Biochemist: A lone tryptophan sits among the acidic residues of this mostly helical site on MAF1, the repressor of RNA polymerase III transcription from Mucoromycota.

The target is: MKFLEYPNLEAINLALNFETPECRVHGRIEPYSCKAAGADKKLYKVIESKYDPSAQGILSPPDFDDVNSIRNIISPFGPMDQPASRKTLFYLIGTLNASFPDYDFADTKPEQFRKEPSVSIVVNSINATLLNLGNEQAVKELGLWEAINDLIDLEDSDVYSYNPESDSDPNDEEGGTLWSFNYFFFNRKLKRIVFFTMRGVSYGVITSEDGDMDDDNFSNTDDDQEGVGYPRKRSDMDDGYDDFVAGDMDML

The starting nanobody is: QVQLVETGGGLVQPGGSLRLSCTASGFRVEFRNMHWVRQAPGKGLEWLSGIRLLSGVTFYADSVKGRFTISRDNAKNTLYLQMNSLQPDDTAVYFCAKEKKGIGSGVLDYWGQGTQVTVSS

Predicted starting complex, target first:
């Protein structure tokens, strides 16, 4: 995923960082091209190795054939044995990796995403959230939806949301996040994603002093709890710790 | 194939009310900035009102503020202009128009054929 420079979002993004009586709000809108970037090549191979039946069948013994269990993985983008479904997952994960560079989302499961019913429903939800927070300027004055629509043609877009389990949310390692959303506006013809992420953080997050003893147990990628590789782990990406290293190769 | 068709014009007495409709085809009204514009006999175009895509924020020219109300029905793909307290000066052909995509473009690229509104006793 390649970030798109779009100056008309600068004032909008500034206005999405504000305070309310209840919380501090951190929001941003980031446009991406779905064109391949160097770091995405490794992610693509990881996804293909997990979900492409032919990749597994080639390397599997003849009697080791749970290919049906792989082909039975249904996602918000369709069956994961289809190239189109894997490509969608690749773009969504690639967007998360680009937007949160201190985290690795390569192990994000397809079921952590949801396909939203329509653009209009998501727009109404975002506008209602902003109005309830007292940010009429973002909704009514700054041309937020005109800016997004100029980039992506919302009429021809699908919308996905990222819904991490609470213990895998990259936005909240300390439990101070009161609410968040993560939306992907995806236009397949334009090969663009506009990522809209926003969260409310409690003032003076009071973790008990024993709560700061966070067990910081680094991920065990081998356990069956499948929570391993959580983005919120304290892996500093110093490459000694990740199965997916951002220092991979050059261009595609 | 973008088309805009205005209806609801007619003859009305001063102080009366009228509701114009604009049915769109070839696009969804909620995804474009939409406008009402009028042309009085022998005069130029006068912008009256606009409604913004998705947010639905409305804007009015000072000459009609408080008397006219723009709205849309997304399910019917239709734009409305409710006109109250009509005066003889409101006599004109009324057009709906679609704004060209782009922030601050201000360019109205597709227009309906117009509907006549006449205010006289």
């Amino acid at each position: 995923m390649k970030f798109l420079e779009y100056p008309n979002l600068e004032a909008i993004n500034l206005a999405l960082n504000f305070e309310t009586p209840e919380c501090r709000v951190h929001g941003r809108i980031e446009p991406y091209s779905c064109k391949a970037a160097g770091a995405d090549k490794k992610l693509y191979k990881v996804i293909e190795s997990k979900y492409d039946p032919s990749a597994q069948g080639i390397l599997s013994p003849p009697d080791f054939d749970d290919v049906n269990s792989i082909r039975n993985i249904i996602s918000p983008f369709g069956p994961m044995d289809q190239p189109a479904s894997r490509k969608t997952l690749f773009y969504l994960i690639g967007t998360l990796n680009a937007s949160f560079p201190d985290y690795d989302f390569a192990d994000t499961k397809p079921e952590q995403f949801r396909k939203e019913p329509s653009v209009s429903i998501v727009v109404n939800s975002i506008n209602a959230t902003l109005l309830n927070l007292g940010n009429e300027q973002a909704v009514k004055e700054l041309g937020l939806w005109e800016a997004i629509n100029d980039l992506i043609d919302l009429e021809d877009s699908d919308v996905y949301s990222y819904n991490p389990e609470s213990d895998s949310d990259p936005n909240d390692e300390e439990g101070g996040t009161l609410w968040s959303f993560n939306y992907f506006f995806f236009n397949r013809k334009l090969k663009r994603i506009v990522f809209f992420t926003m969260r409310g953080v409690s003032y003076g997050v009071i973790t008990s002093e024993d709560g700061d003893m966070d067990d910081d147990n680094f991920s065990n990628t081998d356990d069956d709890q499948e929570g391993v590789g959580y983005p919120r782990k304290r892996s500093d990406m110093d490459d000694g710790y990740d199965d997916f290293v951002a220092g991979d190769m050059d261009m595609l | 194939q973008v088309q805009l068709v205005e209806t609801g014009g007619g003859l009305v007495q001063p102080g009366g009310s009228l509701r114009l409709s604009c049915t769109a085809s070839g696009f969804r009204v909620e995804f474009r900035n939409m406008h009402w514009v009028r042309q009085a006999p022998g005069k130029g175009l006068e912008w009256l009102s606009g409604i913004r895509l998705l947010s639905g924020v409305t804007f009015y020219a000072d000459s009609v503020k408080g008397r006219f109300t723009i709205s849309r029905d997304n399910a019917k793909n239709t734009l409305y202009l409710q006109m109250n307290s009509l005066q003889p000066d409101d006599t004109a052909v009324y057009f709906c128009a679609k704004e060209k995509k782009g922030i601050g473009s201000g360019v109205l690229d597709y227009w309906g054929q117009g509907t006549q509104v006449t205010v006289s006793s």

How do they meet?

Structural biologist: Every structure and outcome here is computed, and none rests on measurement. Numbering runs sequentially along each chain, without an antibody scheme. In the binder's CDR1, R28 contacts target E155, and F31 lies against V119, L154 and E155. In CDR2, R52 pairs with target E146, and L54 rests on V123 and that tryptophan, W145. CDR3 contributes K101 and I103.

Biochemist: Give me a call on K101G+I103E: keep, cut, or indifferent?

Structural biologist: Indifferent; predicted binding is flat, so the start remains the running best. Binder K101 hydrogen-bonds to target N149's backbone, and I103 lies against target N8, E146 and A147. Their replacements only graze target D150 and Y6, respectively. The contacts don't explain why this costs so little.

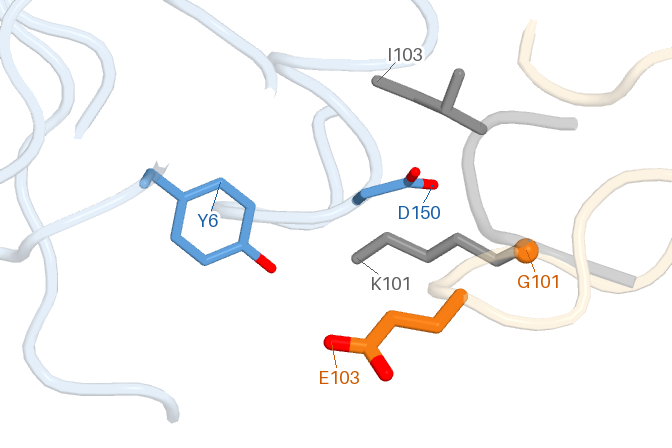
K101G+I103E near target Y6 and D150, with the old binder overlaid on the new pose, old side chains gray, new ones orange and target residues blue. Dashes in these pictures mark polar contacts in a single prediction; the discussion ignores those that don't recur across predictions.

Biochemist: Does R52G+K101R make it a weaker binder?

Structural biologist: Yes, it's predicted to be weaker. Glycine gives up binder R52's salt bridge to target E146 and hydrogen bond to K140's backbone. Binder R101 adds a bond to target D150's backbone, and binder R32 pairs with target E155, but binder F31 loses its backbone bond to target N149. The losses may outweigh the gains.

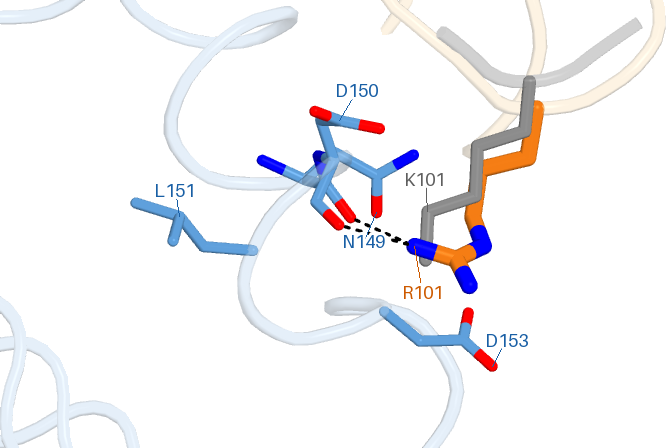
K101R beside target N149, D150 and D153.

Biochemist: Tell me if F31M+R52T compromises binding.

Structural biologist: Yes, severely in the prediction. The binder loses an aromatic ring from a hydrophobic patch and a positive charge from beside target E146. No reliable pose emerges, and I can't divide the blame.

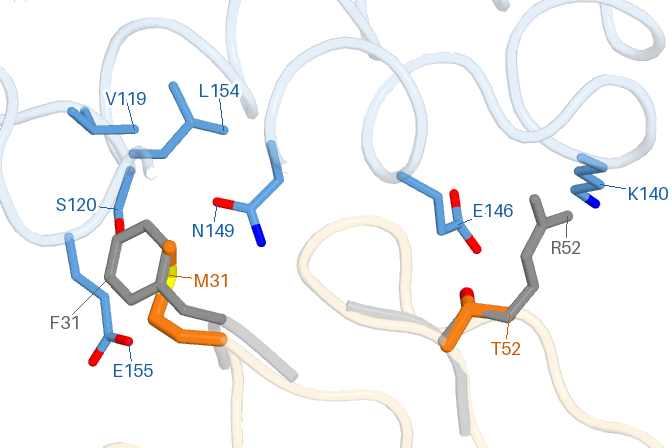
F31M+R52T with target V119, K140, E146 and L154.

Biochemist: What's the binding outcome of F31R+V57T?

Structural biologist: A large predicted reduction, with no trustworthy placement. Binder V57 in CDR2 only brushes target K140, so I suspect the charge replacing F31 beside nonpolar target V119 and L154, though neither edit is isolated.

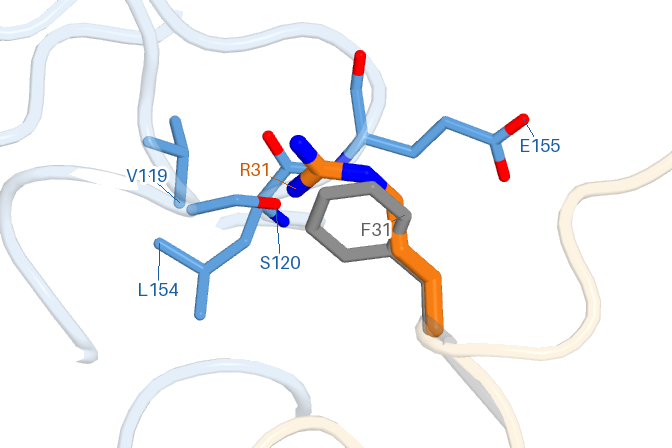
F31R overlaid on the earlier pose, near target V119, L154 and E155.

Biochemist: Keep, cut, or indifferent on R28K+I103Y?

Structural biologist: Keep; predicted binding improves, and both edits enter the running best. Binder Y103 retains isoleucine's contacts, reaches target G143 and D150, and hydrogen-bonds to L142's backbone. A larger ring with a hydroxyl plausibly suits that spot, but the edits come together. Binder K28 still touches target E155, without the backbone bond. Elsewhere, binder E30 bonds to target S120, and binder K101 gains a salt bridge to target D153.

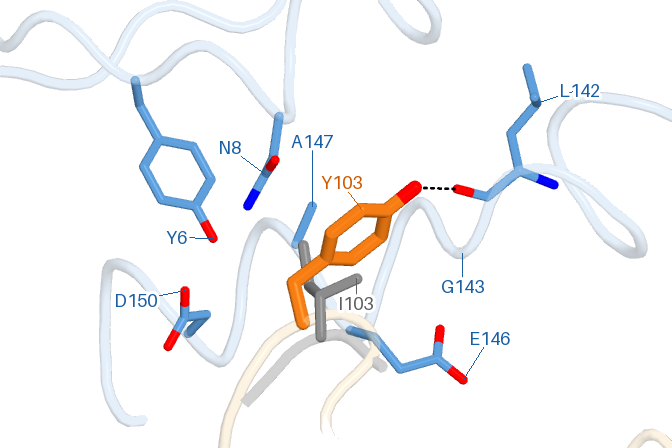
I103Y among target N8, L142, G143, E146 and A147.

Biochemist: Does K101R alone weaken the binder?

Structural biologist: No, it's predicted to strengthen it, and it joins the running best. Arginine trades lysine's salt bridge with target D153 for hydrogen bonds to the backbones of both N149 and D150, where lysine bonds only to N149. Its branched tip offers more donors, which probably helps. Binder F31 also regains its backbone bond to target N149.

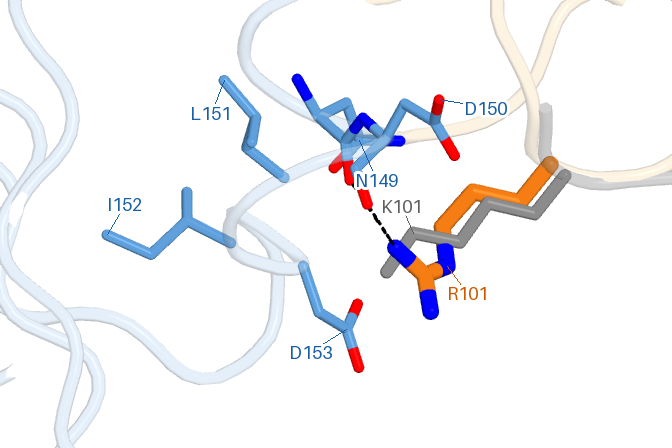
K101R beside target N149 through D153.

Biochemist: Tell me whether Y103K compromises binding.

Structural biologist: Yes, modelled binding suffers. Lysine merely skims target N8 and D150, losing tyrosine's packing and its bond to target L142. A positive charge near acidic residues apparently can't replace that fit.

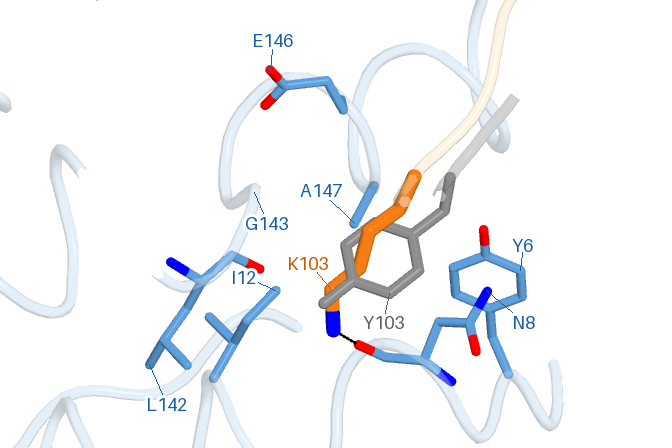
Y103K near target N8, L142, G143 and E146.

Biochemist: What happens to binding with R101G+G102L?

Structural biologist: A large predicted drop. Binder position 101 loses its hold on target N149 and D150. Leucine reaches target D153, whereas G102 only grazes E146 and D150, but binder Y103 loses target N8, L142 and G143. The pair may unsettle CDR3 more widely.

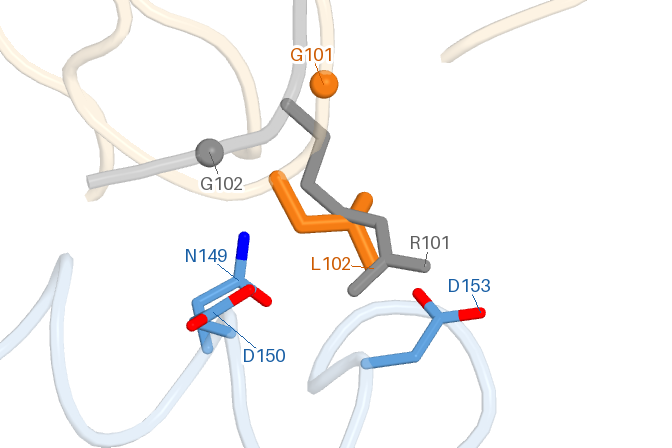
R101G+G102L near target N149, D150 and D153, with the old binder overlaid on the new pose.

Biochemist: Your call on R101K+V107I?

Structural biologist: Cut; predicted binding worsens. Lysine forms a salt bridge with target D153 but lacks both of arginine's backbone bonds. Binder position 107 in CDR3 makes no lasting contact either way, so those bonds are the likelier explanation.

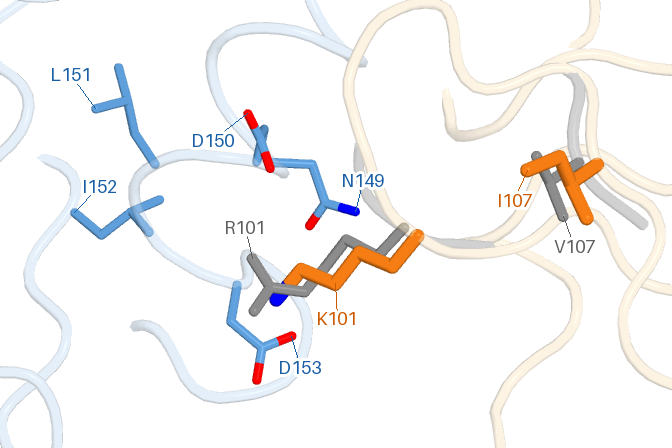
R101K+V107I with target N149 through D153.

Biochemist: Does F27N+R101W make a weaker binder?

Structural biologist: Yes, far weaker by prediction. Binder F27 in CDR1 hardly meets target E155, though it might support its own loop, and tryptophan removes R101's charged tip. The pose is too uncertain to assign new contacts or blame.

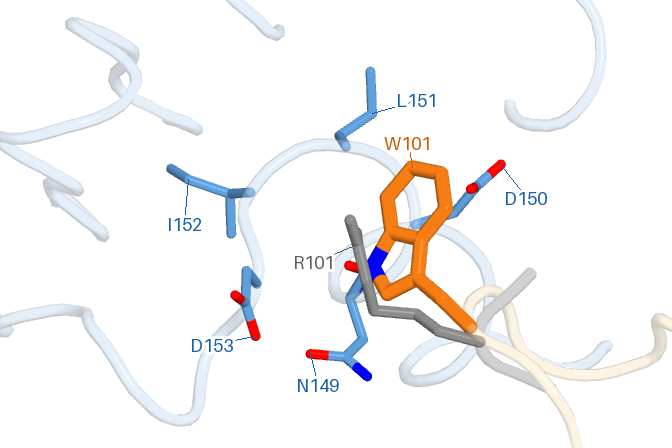
R101W overlaid on the earlier pose, beside target N149 through D153.

Biochemist: Tell me if R101K+Y103I compromises binding.

Structural biologist: It does in the prediction. Both positions return to their starting residues. Much of the packing survives, and lysine pairs with target D153, but the bonds to the backbones of target D150 and L142 disappear. That suggests those bonds matter.

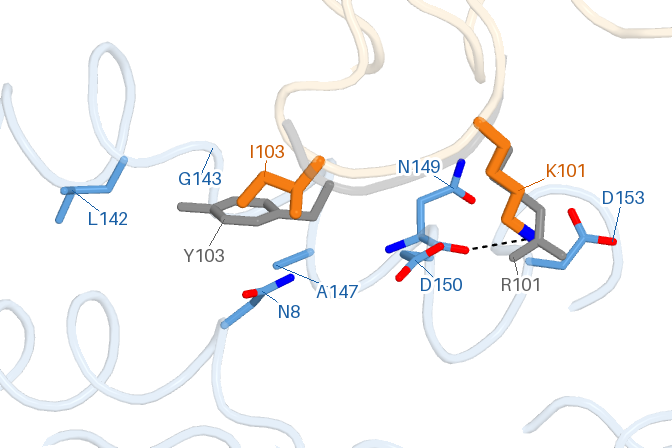
R101K+Y103I with target N8, L142, N149, D150 and D153.

Biochemist: What's the outcome of F31R+Y103Q?

Structural biologist: A steep fall in expected binding, with no dependable pose. Flexible polar side chains replace two binder rings, one against target V119 and L154, the other against G143 and A147. Lost packing at either patch could contribute.

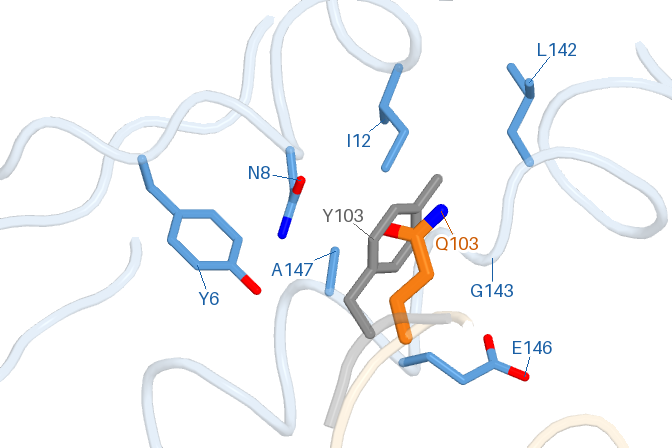
Y103Q overlaid on the earlier pose, near target N8, L142, G143 and A147.

Biochemist: Keep, cut, or indifferent on R101W alone?

Structural biologist: Cut; computed binding is far worse. Tryptophan keeps the bond to target N149 and touches D153 and L190, but loses the D150 bond. Binder Y103 loses target L142 and G143, and binder F31 its backbone bond, so the bulky ring may disturb its neighbours.

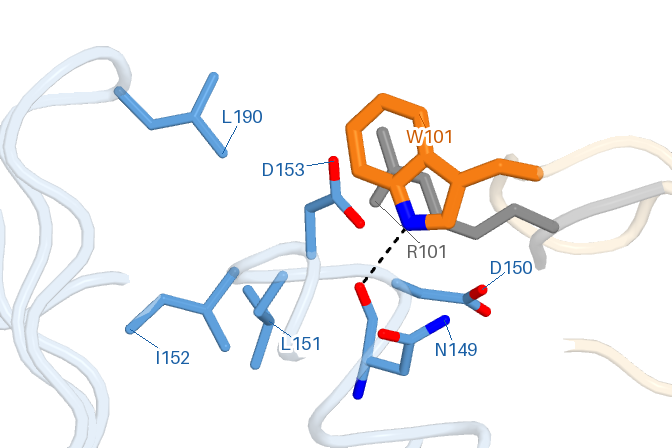
R101W with target N149, D150, D153 and L190.

Biochemist: Is the binder weaker with R101E?

Structural biologist: Yes, it's predicted to be. Glutamate holds none of arginine's contacts. It can't donate hydrogen bonds to backbone carbonyls, and target D150 and D153 probably repel it. Binder F31 and R52 also lose their bonds to target N149 and K140, respectively.

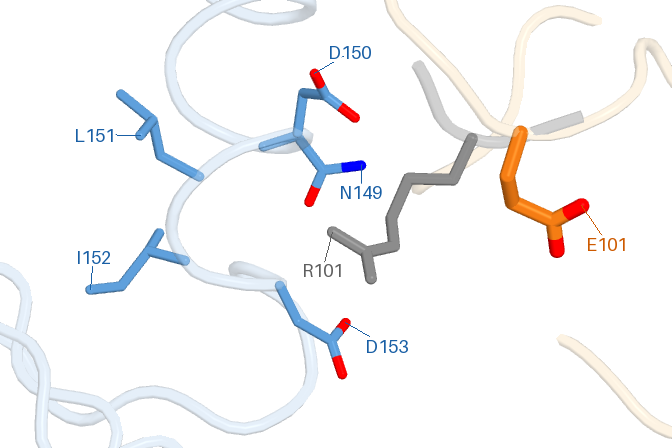
R101E beside target N149, D150 and D153.

Biochemist: Tell me whether K28R+R101G compromises binding.

Structural biologist: Yes, heavily in the model. Binder R28 recovers a backbone bond to target E155, but G101 has no stable contact, and binder E30 loses target S120. Removing R101's hydrogen bonds seems the likelier cause.

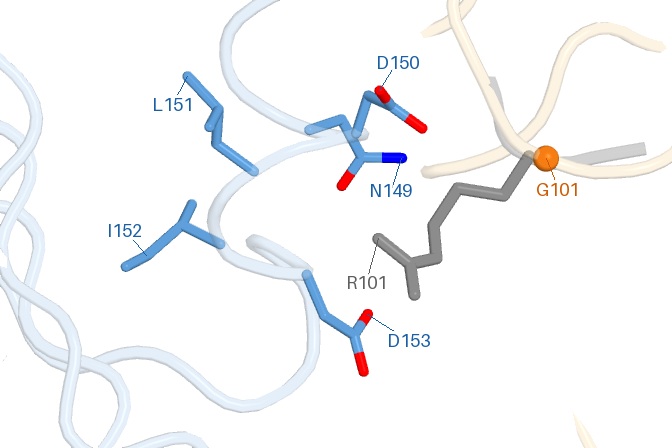
R101G beside target N149 through D153.

Biochemist: What's the binding outcome of K28G+R101H?

Structural biologist: A predicted reduction. Binder G28 swaps packing against target E155 for a backbone bond. Histidine keeps target N149 but misses D150 and D153, perhaps because it's shorter than arginine. Binder L54 gains target L154, while binder F31 loses its backbone bond.

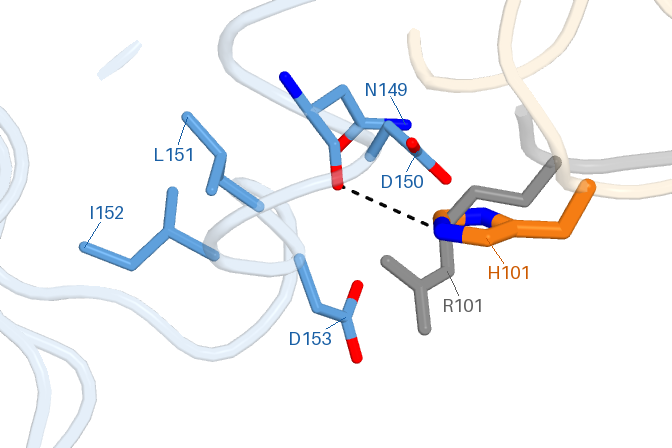
R101H near target N149, D150 and D153.

Biochemist: Give me a call on V29I+K100E.

Structural biologist: Keep; predicted binding improves, and both join the running best. Neither binder position 29 in CDR1 nor 100 in CDR3 consistently touches the target, before or after. An effect on loop shape is possible, but the contacts don't explain the gain.

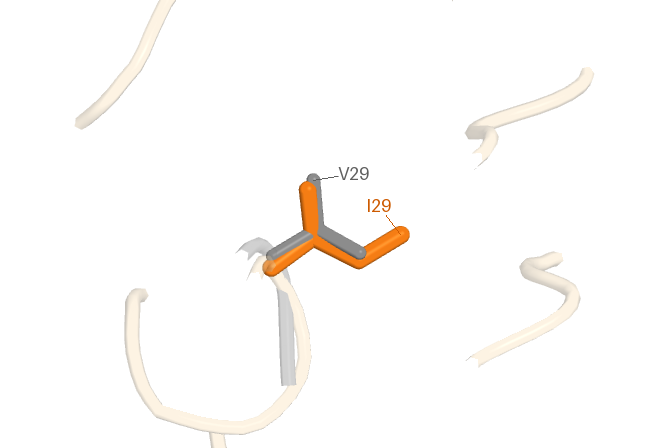
V29I, with no target residue close enough to draw.

Biochemist: Which design is best overall?

Structural biologist: The one carrying R28K+V29I+K100E+K101R+I103Y, with a confidently modelled interface and far better predicted binding than the start.

Its sequence is: QVQLVETGGGLVQPGGSLRLSCTASGFKIEFRNMHWVRQAPGKGLEWLSGIRLLSGVTFYADSVKGRFTISRDNAKNTLYLQMNSLQPDDTAVYFCAKEERGYGSGVLDYWGQGTQVTVSS

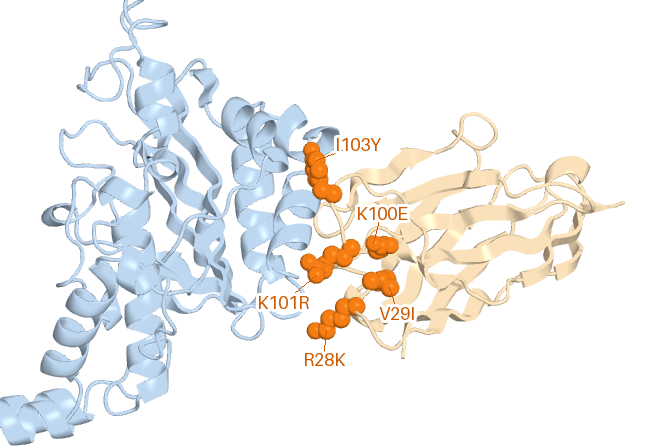
The whole final complex, target pale blue and binder pale orange, with side chains that differ from the start as orange spheres.

Biochemist: So what does this target want from a binder?

Structural biologist: The predictions favor CDR3 side chains that both pack and hydrogen-bond to the target's backbone: arginine at binder 101 for target N149 and D150, and tyrosine at binder 103 for target L142. Single edits support both.

They also favor keeping binder F31's ring against target V119 and L154, and binder R52's positive charge beside target E146, though that evidence comes from paired edits. Binder L53 and L54 give target W145 hydrophobic cover but are never varied. Binder I29 and E100 are favored as a pair, without direct contact.

On the improved binder, the predictions argue against making 101 tiny, acidic or aromatic, or replacing the rings at 31 and 103 with flexible polar side chains. Acidic as the site is, positive charge alone appears insufficient: lysine falls short at both 101 and 103.